# Fitting a minibinder to Hda

How can one small chain satisfy backbone groups that need hydrogen bonds, nonpolar side chains that need cover, and the charges scattered between them? That is the problem posed by this site on the DnaA regulatory inactivator Hda, from the Klebsiella/Raoultella group. All structures here, and the effect of every change, come from computer prediction rather than measurement.

Target sequence: MGYVPLDKRTWFVPEVLEGMEQLSLVCIDNIECAAGDEPWEMAIFNLYNRILESGKTRLLITGDSPPRQLNLGLADLASRLDWGQIYKLQPLSDEDKLQALQLRARLRGFEMPEDVCRFLLKRLDREMRSLFMTLDQLDRASITAQRKLTIPFVKEILKL

Starting minibinder, 64 residues: QEFLLSIFYSSLIIIIDPKGRNPFNKEKKKKKKKKYIEVKSNKEAIKVVREIIKEAKREERRRQ

A model of the two together, with the target as the first chain:
Amino acid sequence: MGYVPLDKRTWFVPEVLEGMEQLSLVCIDNIECAAGDEPWEMAIFNLYNRILESGKTRLLITGDSPPRQLNLGLADLASRLDWGQIYKLQPLSDEDKLQALQLRARLRGFEMPEDVCRFLLKRLDREMRSLFMTLDQLDRASITAQRKLTIPFVKEILKL
Amino acid sequence: QEFLLSIFYSSLIIIIDPKGRNPFNKEKKKKKKKKYIEVKSNKEAIKVVREIIKEAKREERRRQ
Repeated sequence: MGYVPLDKRTWFVPEVLEGMEQLSLVCIDNIECAAGDEPWEMAIFNLYNRILESGKTRLLITGDSPPRQLNLGLADLASRLDWGQIYKLQPLSDEDKLQALQLRARLRGFEMPEDVCRFLLKRLDREMRSLFMTLDQLDRASITAQRKLTIPFVKEILKL
Repeated sequence: QEFLLSIFYSSLIIIIDPKGRNPFNKEKKKKKKKKYIEVKSNKEAIKVVREIIKEAKREERRRQ
């Protein structure tokens, strides 16, 4: 399985995509981040074509807009993405956001108490990326202080 | 599991499956049909992605 987080694309080079058409699954995350980045757009377009020729690989791509609205500099890439099966997601519910926070915590190796998660969602009213950054901060503070994540502790750390 | 989290940021998932891409999978007279599929809930989209990931892991284990 290959994973390509395009929001972090400056951490590697587009050539990392070479050979990924030999994998069973490639996931490209945040395709909008590559818009206007010609080397990355070209690399993704070439990977798409190699996947079509090899026939071995499923390609999953996430984005914030339909392919024609992404302002991709390479029109051929936008056309190819339009050929895929496109699933339009619902706006996040509060329960979806709760699930996302708890999943993020488990991936970091801890459980976030539900009451803390709901407190953060209610008090901060922020985008999920900001909430994930806050969760990372709380995890580090909890480890450093060797204290459980409770609402009073969270208020102390976030100066609420 | 990082990819599953990104679904919560995302408005779209695009799936390209060469095995499912048969030139005759769709009726030519039906090429105008809806391009986008709205899921009933994001849980449905996550479930589909989890199954794809499980299948990919199973395929890779067989090759060992």

Changes are always in the binder, and the residues they touch are Hda's. Each mutant is compared with the parent, the best design so far, and replaces it only by ranking higher.

## The strand and its flanking helices

What comes of leucine in place of Ile15, methionine in place of Arg21 and methionine in place of Ile53? On the strand, Ile15 touches Hda's Leu60 and Tyr87. Loop residue Arg21 has no steady partner, and Ile53, in the second helix, meets Hda's Met1 and Leu25.

The mutant ranks higher and becomes the parent. Leu15 loses Tyr87, while the backbones of binder Lys34 and Lys35 gain hydrogen bonds to Hda's Gln85. These may help, but no single change can be credited.

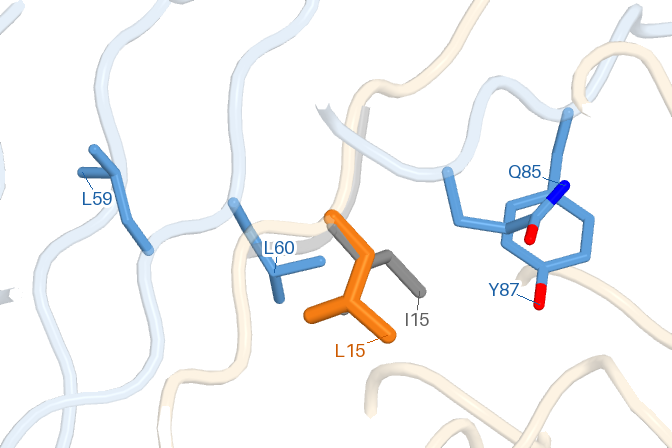
Leucine (orange) in place of Ile15 (gray), with Hda's Leu60, Gln85 and Tyr87 (blue). Here and below, any dashes link polar atoms that lie close in one sampled model; some don't hold up in repeat predictions, and the text doesn't count them.

How does the first helix take tyrosine in place of Phe3, histidine in place of Ser6 and glutamine in place of Tyr9? Phe3 nestles among Hda's Tyr3, Cys27, Asp29, Leu60 and Thr62; Ser6 hydrogen-bonds to Asp29; Tyr9 meets Met128, Arg129 and Phe132.

The combination is predicted to destabilize the complex. The new tyrosine touches only Hda's Met1 and Tyr3, His6 bonds to that Tyr3 instead of Asp29, and Gln9 loses Met128. Phenylalanine's pocket may have no room for a hydroxyl.

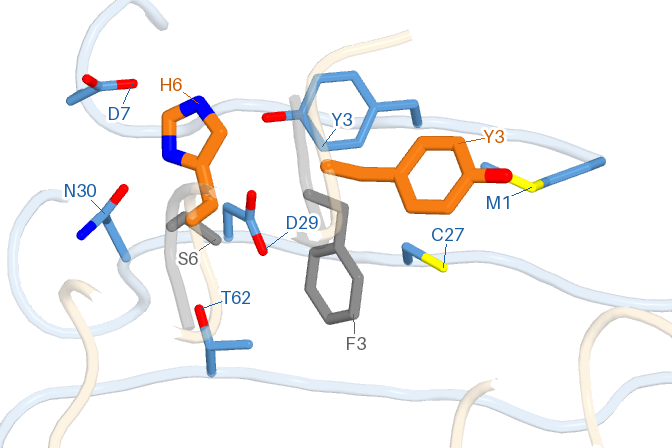
Tyrosine in place of Phe3 and histidine in place of Ser6, with Hda's Tyr3, Cys27 and Asp29.

What about leucine in place of both Ile14 and Tyr36, with glutamate in place of both Lys43 and Ala56? Ile14 touches Hda's Pro67, Gly84 and Ile86; Tyr36, Asp82 and Ile86; Lys43, Gln99; and Ala56, Ser24 and Leu25.

This mutant ranks far lower. The binder cannot be placed reliably, so contacts cannot identify the cause.

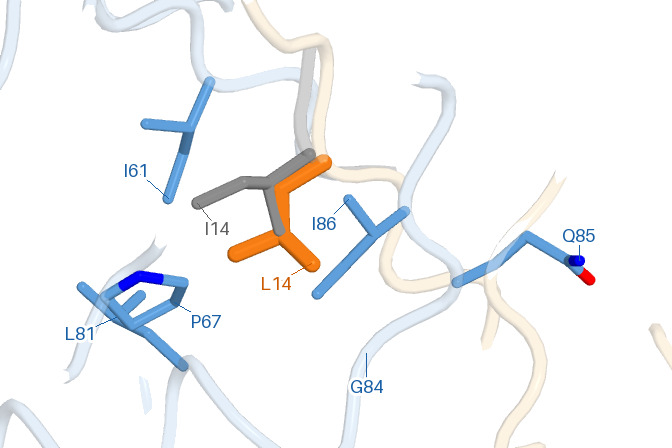
Leucine in place of Ile14, with Hda's Pro67, Gly84 and Ile86.

What follows from asparagine in place of Ser10, valine in place of Glu38 and aspartate in place of Glu60? Ser10 touches Hda's Thr62, Glu38 forms a salt bridge with Lys88, and Glu60 bonds to the backbone of Met1 and Ser24.

The ranking hardly moves. Asn10 gains hydrogen bonds to Hda's Asn30 and Thr62, perhaps offsetting the salt bridge that valine cannot make.

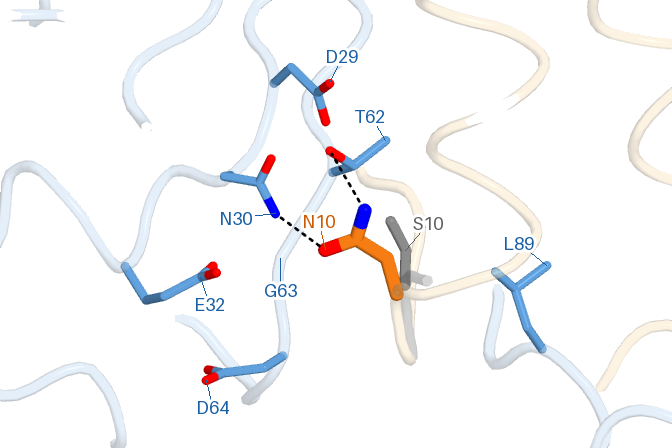
Asparagine in place of Ser10, with Hda's Asn30, Thr62 and Gly63.

How does the binder fare with glutamate in place of Gln1, glutamine in place of both Phe3 and Ile7, and arginine in place of Lys34? Gln1 touches Hda's Leu107, Phe3 fills its pocket, Ile7 meets Leu89, and Lys34's backbone bonds to Gln85.

It ranks far lower, with no dependable arrangement on Hda. Putting polar amides at two nonpolar contacts is a plausible cause.

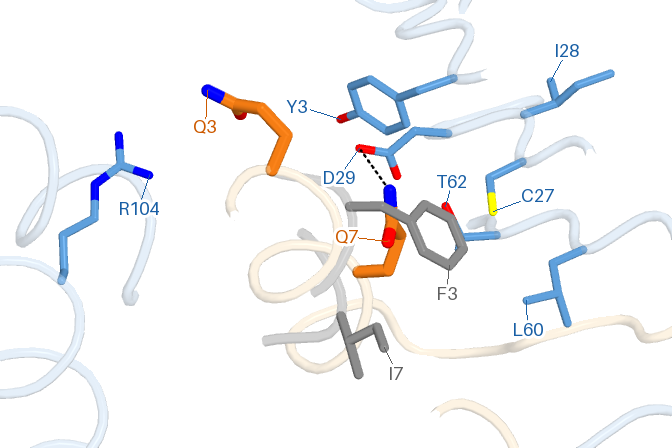
Glutamine in place of Phe3 and Ile7, with Hda's Tyr3, Cys27 and Leu60.

## The loops and second helix

What happens with tyrosine in place of Val39, arginine in place of Met53 and leucine in place of Arg63? Val39 lies against Hda's Tyr87 and Leu89, its backbone bonding to Lys88 and Gln90. Met53 touches Met1 and Leu25, and Arg63 reaches Gln22 and Lys56.

These changes are predicted to destabilize the complex. Arg53 keeps its neighbors, but Leu63 has no steady partner and Tyr39 retains only Tyr87. The bulky ring may push the loop away.

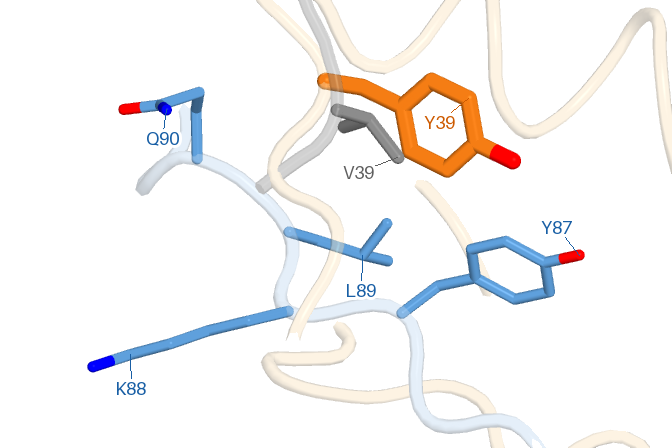
Tyrosine in place of Val39, with Hda's Tyr87 through Gln90.

And phenylalanine in place of Lys43, with asparagine in place of Glu55? Lys43 touches Hda's Gln99, and Glu55 forms a salt bridge with Arg58.

The mutant ranks about level with the parent. Phe43 spreads over Hda's Asp96, Gln99 and Ala100, possibly compensating for the bridge lost with neutral Asn55.

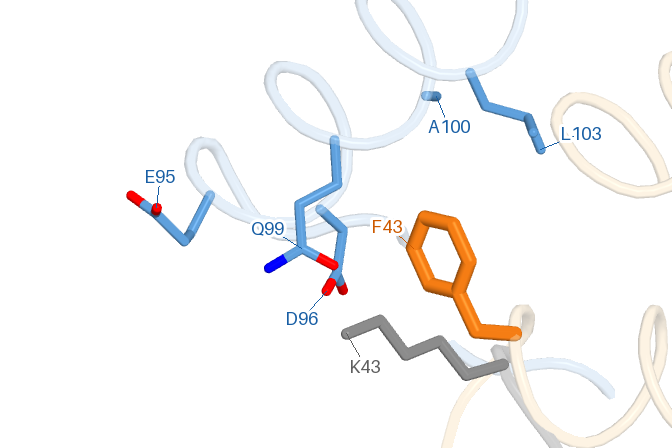
Phenylalanine in place of Lys43, with Hda's Asp96, Gln99 and Ala100.

How do the loops take phenylalanine in place of Ser10 and arginine in place of Phe24? Ser10 rests on Hda's Thr62, while Phe24 has no lasting contact.

The pair ranks lower. Phe10 touches Thr62 and Gly63, but binder Leu12 stops resting on Gly63, suggesting crowding at the strand's entrance. Arg24 finds no steady partner.

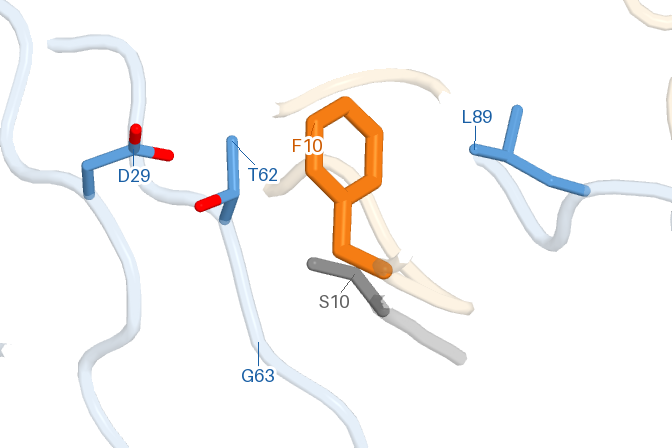
Phenylalanine in place of Ser10, with Hda's Thr62 and Gly63.

What results from isoleucine in place of Leu15 and valine in place of Ile52? Both old residues touch Hda's Leu60, and Ile52 also meets Leu25.

Predicted stability is about the same. Ile15 regains Tyr87, and Val52 trades Leu25 for Arg58. This patch seems to accept similar aliphatic shapes.

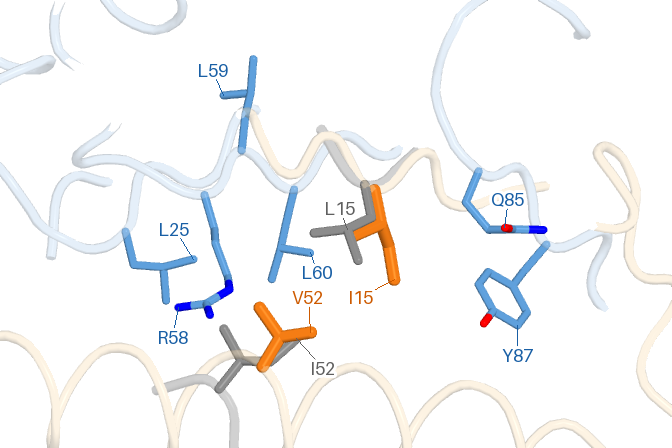
Isoleucine in place of Leu15 and valine in place of Ile52, with Hda's Leu25, Leu60 and Tyr87.

What about serine in place of Glu2 and proline in place of Val39? Glu2 touches Hda's Tyr3, and Val39 runs alongside Tyr87 through Gln90.

Together they are predicted to stabilize the complex, and both carry forward. Ser2 still meets Tyr3, Pro39 keeps only the bond to Gln90, and binder Val48 now reaches Tyr87. The contacts do not explain the gain, though proline may usefully stiffen the loop.

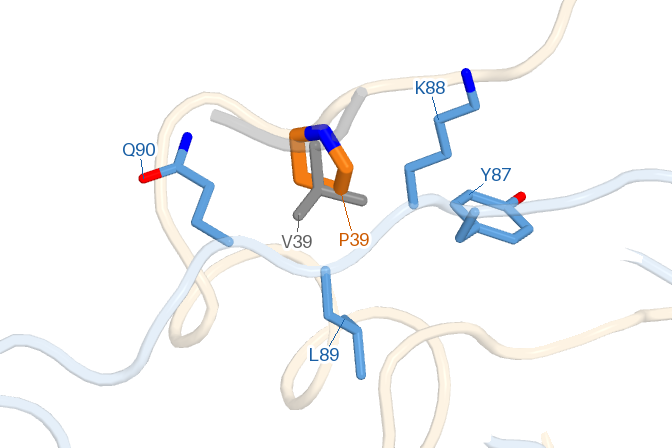
Proline in place of Val39, with Hda's Tyr87 through Gln90.

What comes of tryptophan in place of Leu4, glutamine in place of Ile37, asparagine in place of Ser41 and serine in place of Asn42? Leu4 and Ser41 graze Hda's Leu103 and Gln90, respectively. Ile37 touches Gln85 and Tyr87 and pairs its backbone with Ile86 and Lys88, while Asn42 bonds to Gln90 and Asp96.

The mutant ranks far lower. Gln37 loses all steady contact and Ser42 loses Asp96, suggesting that the loop peels away without its nonpolar anchor.

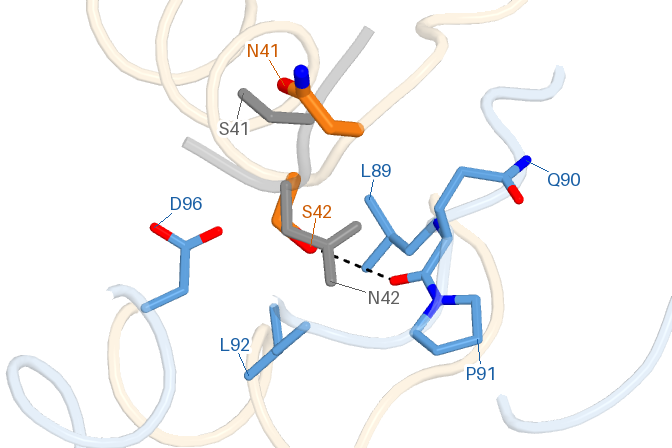
Serine in place of Asn42 and asparagine in place of Ser41, with Hda's Gln90 and Asp96.

## The strand and first helix

What follows from glutamate in place of Leu5, alanine in place of Leu12 and arginine in place of Met21? Leu5 touches Hda's Leu103, Arg104, Leu107 and Phe132; Leu12 covers Gly63, Ser65, Pro66 and Ile86; Met21 now meets Leu52 and Trp83.

The set is predicted to destabilize the complex. Glu5 only brushes Arg104 and Leu107, Ala12 keeps just its backbone bond, and Arg21 approaches Hda's Arg58. Lost nonpolar burial and charge repulsion could both contribute.

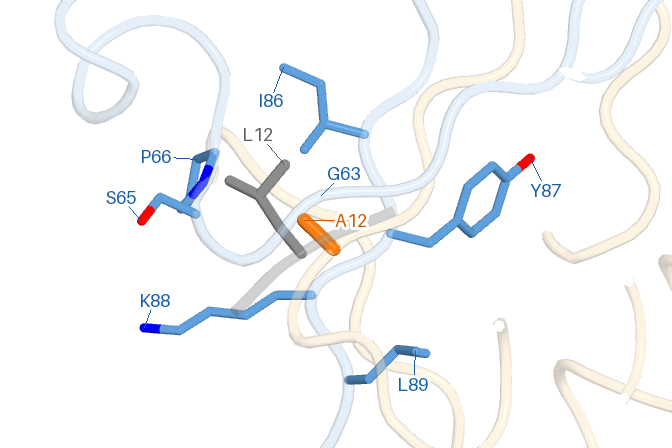
Alanine in place of Leu12, with Hda's Gly63, Pro66 and Ile86.

How about leucine in place of Ile16, alanine in place of Lys19 and glutamine in place of Asn22? Ile16 touches Hda's Tyr48 and Leu59, Lys19 skims Gly55, and Asn22 has no steady partner.

The ranking is essentially unchanged. Leu16 keeps both neighbors and the backbone bond to Leu59, and adds Gly84, so it apparently does the same job.

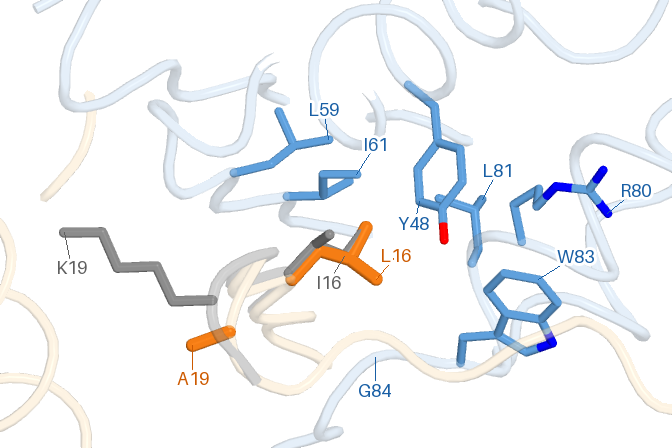
Leucine in place of Ile16 and alanine in place of Lys19, with Hda's Tyr48 and Leu59.

What happens with threonine in place of Leu15 and leucine in place of Ala56? In this parent, Leu15 touches Hda's Leu60 and Tyr87, and Ala56 sits against Ser24 and Leu25.

The pair is predicted to destabilize the complex greatly. Yet both positions keep their neighbors, Thr15 adding a bond to Hda's Gln85 and Leu56 reaching Arg58. Burying a hydroxyl, or overfilling alanine's space, may be responsible.

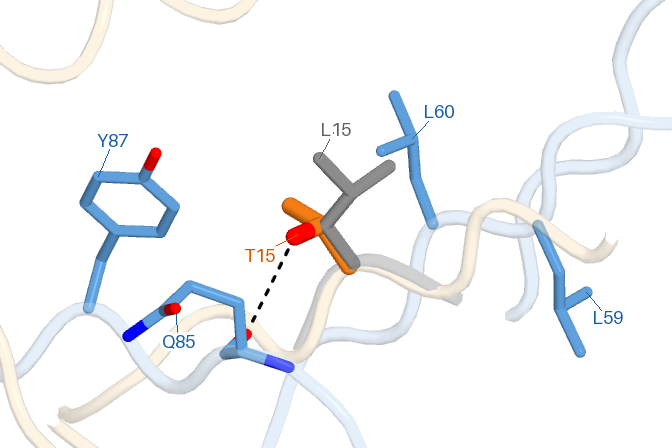
Threonine in place of Leu15, with Hda's Leu60, Gln85 and Tyr87.

And leucine in place of Phe8, with isoleucine in place of Leu15? Phe8 lies against Hda's Leu92, Asp96, Gln99 and Ala100, and Leu15 against Leu60 and Tyr87.

This mutant ranks lower. Ile15 preserves the contacts, but Leu8 scarcely reaches Leu92. Since isoleucine was tolerated earlier, the missing ring is the likelier cause.

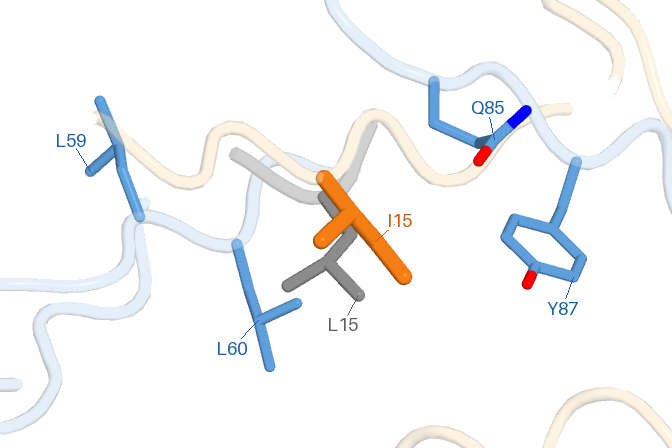
Isoleucine in place of Leu15, with Hda's Leu60 and Tyr87.

What results from proline in place of Ser2, tyrosine in place of Phe8, lysine in place of Ser11 and alanine in place of Asn25? Ser2 touches Hda's Tyr3, and Phe8 the patch around Asp96. Ser11 bonds to Gly63, Asp64 and Leu89, while Asn25 has no steady partner.

The mutant ranks higher and becomes the parent. Pro2 and Tyr8 keep the same neighbors, and Lys11 retains the backbone pairing but loses the bond to Asp64. The contacts offer no clear explanation, although proline may favor the start of the helix.

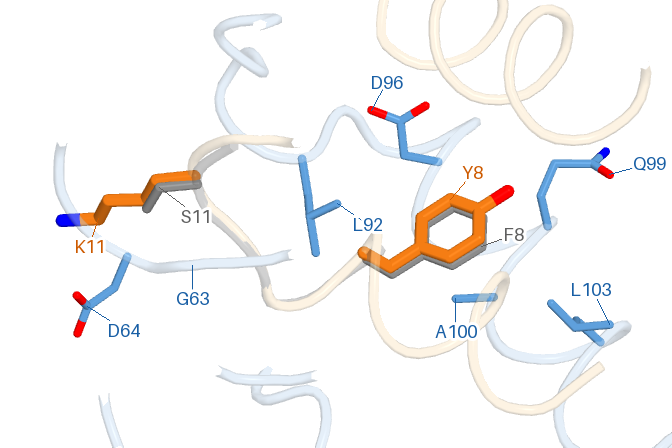
Tyrosine in place of Phe8 and lysine in place of Ser11, with Hda's Asp64, Leu92 and Asp96.

How does the binder fare with lysine in place of Ile14 and tyrosine in place of Glu59? Ile14 touches Hda's Gly84 and Ile86, and Glu59 hydrogen-bonds to Ser24.

It ranks far lower. Lys14 keeps its backbone bond to Hda's Ile61 but turns toward Leu81 and Trp83, and Tyr59 touches Ser24 without bonding. A charge probably suits the nonpolar surroundings of position 14 poorly.

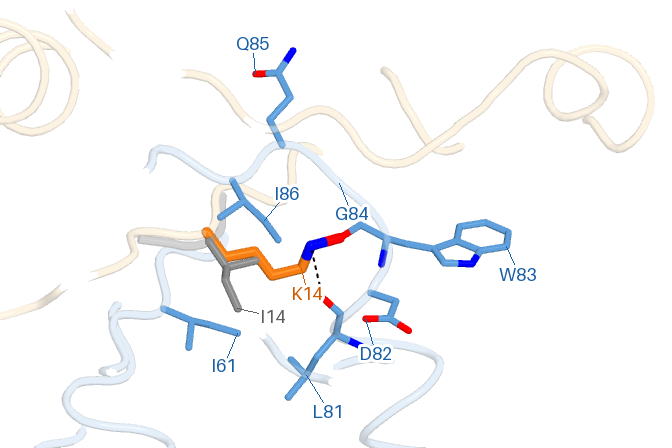
Lysine in place of Ile14, with Hda's Leu81, Trp83 and Ile86.

## The whole interface

The best design ranks far higher than the start and carries Pro2, Tyr8, Lys11, Leu15, Met21, Ala25, Pro39 and Met53. Its interface is confidently predicted.

Final sequence: QPFLLSIYYSKLIILIDPKGMNPFAKEKKKKKKKKYIEPKSNKEAIKVVREIMKEAKREERRRQ

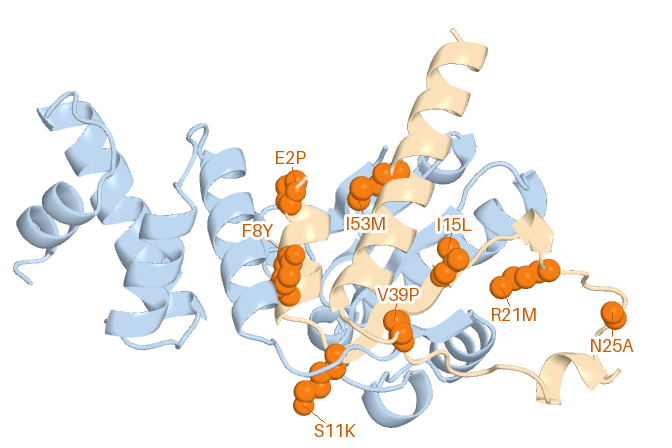
The final complex, with Hda pale blue, the binder pale orange and side chains that differ from the start as orange spheres.

The predictions favor a binder strand, positions 11 to 16, whose backbone pairs with Hda on both sides, with sizable aliphatic side chains from 12 to 16. In the first helix they favor phenylalanine at 3, aliphatic residues at 5 and 7, and an aromatic ring at 8. Along Hda's Gln85 to Gln90, they favor binder Ile37, Pro39 and Asn42. Binder salt bridges from 38 and 55 appear replaceable.

They argue against polar or charged replacements at binder positions 3, 5, 7, 14, 15 and 37, against shrinking 8 or 12, and against large rings at 10 or 39 or extra bulk at 56. Because every mutant combines changes, these preferences for individual positions remain inferences.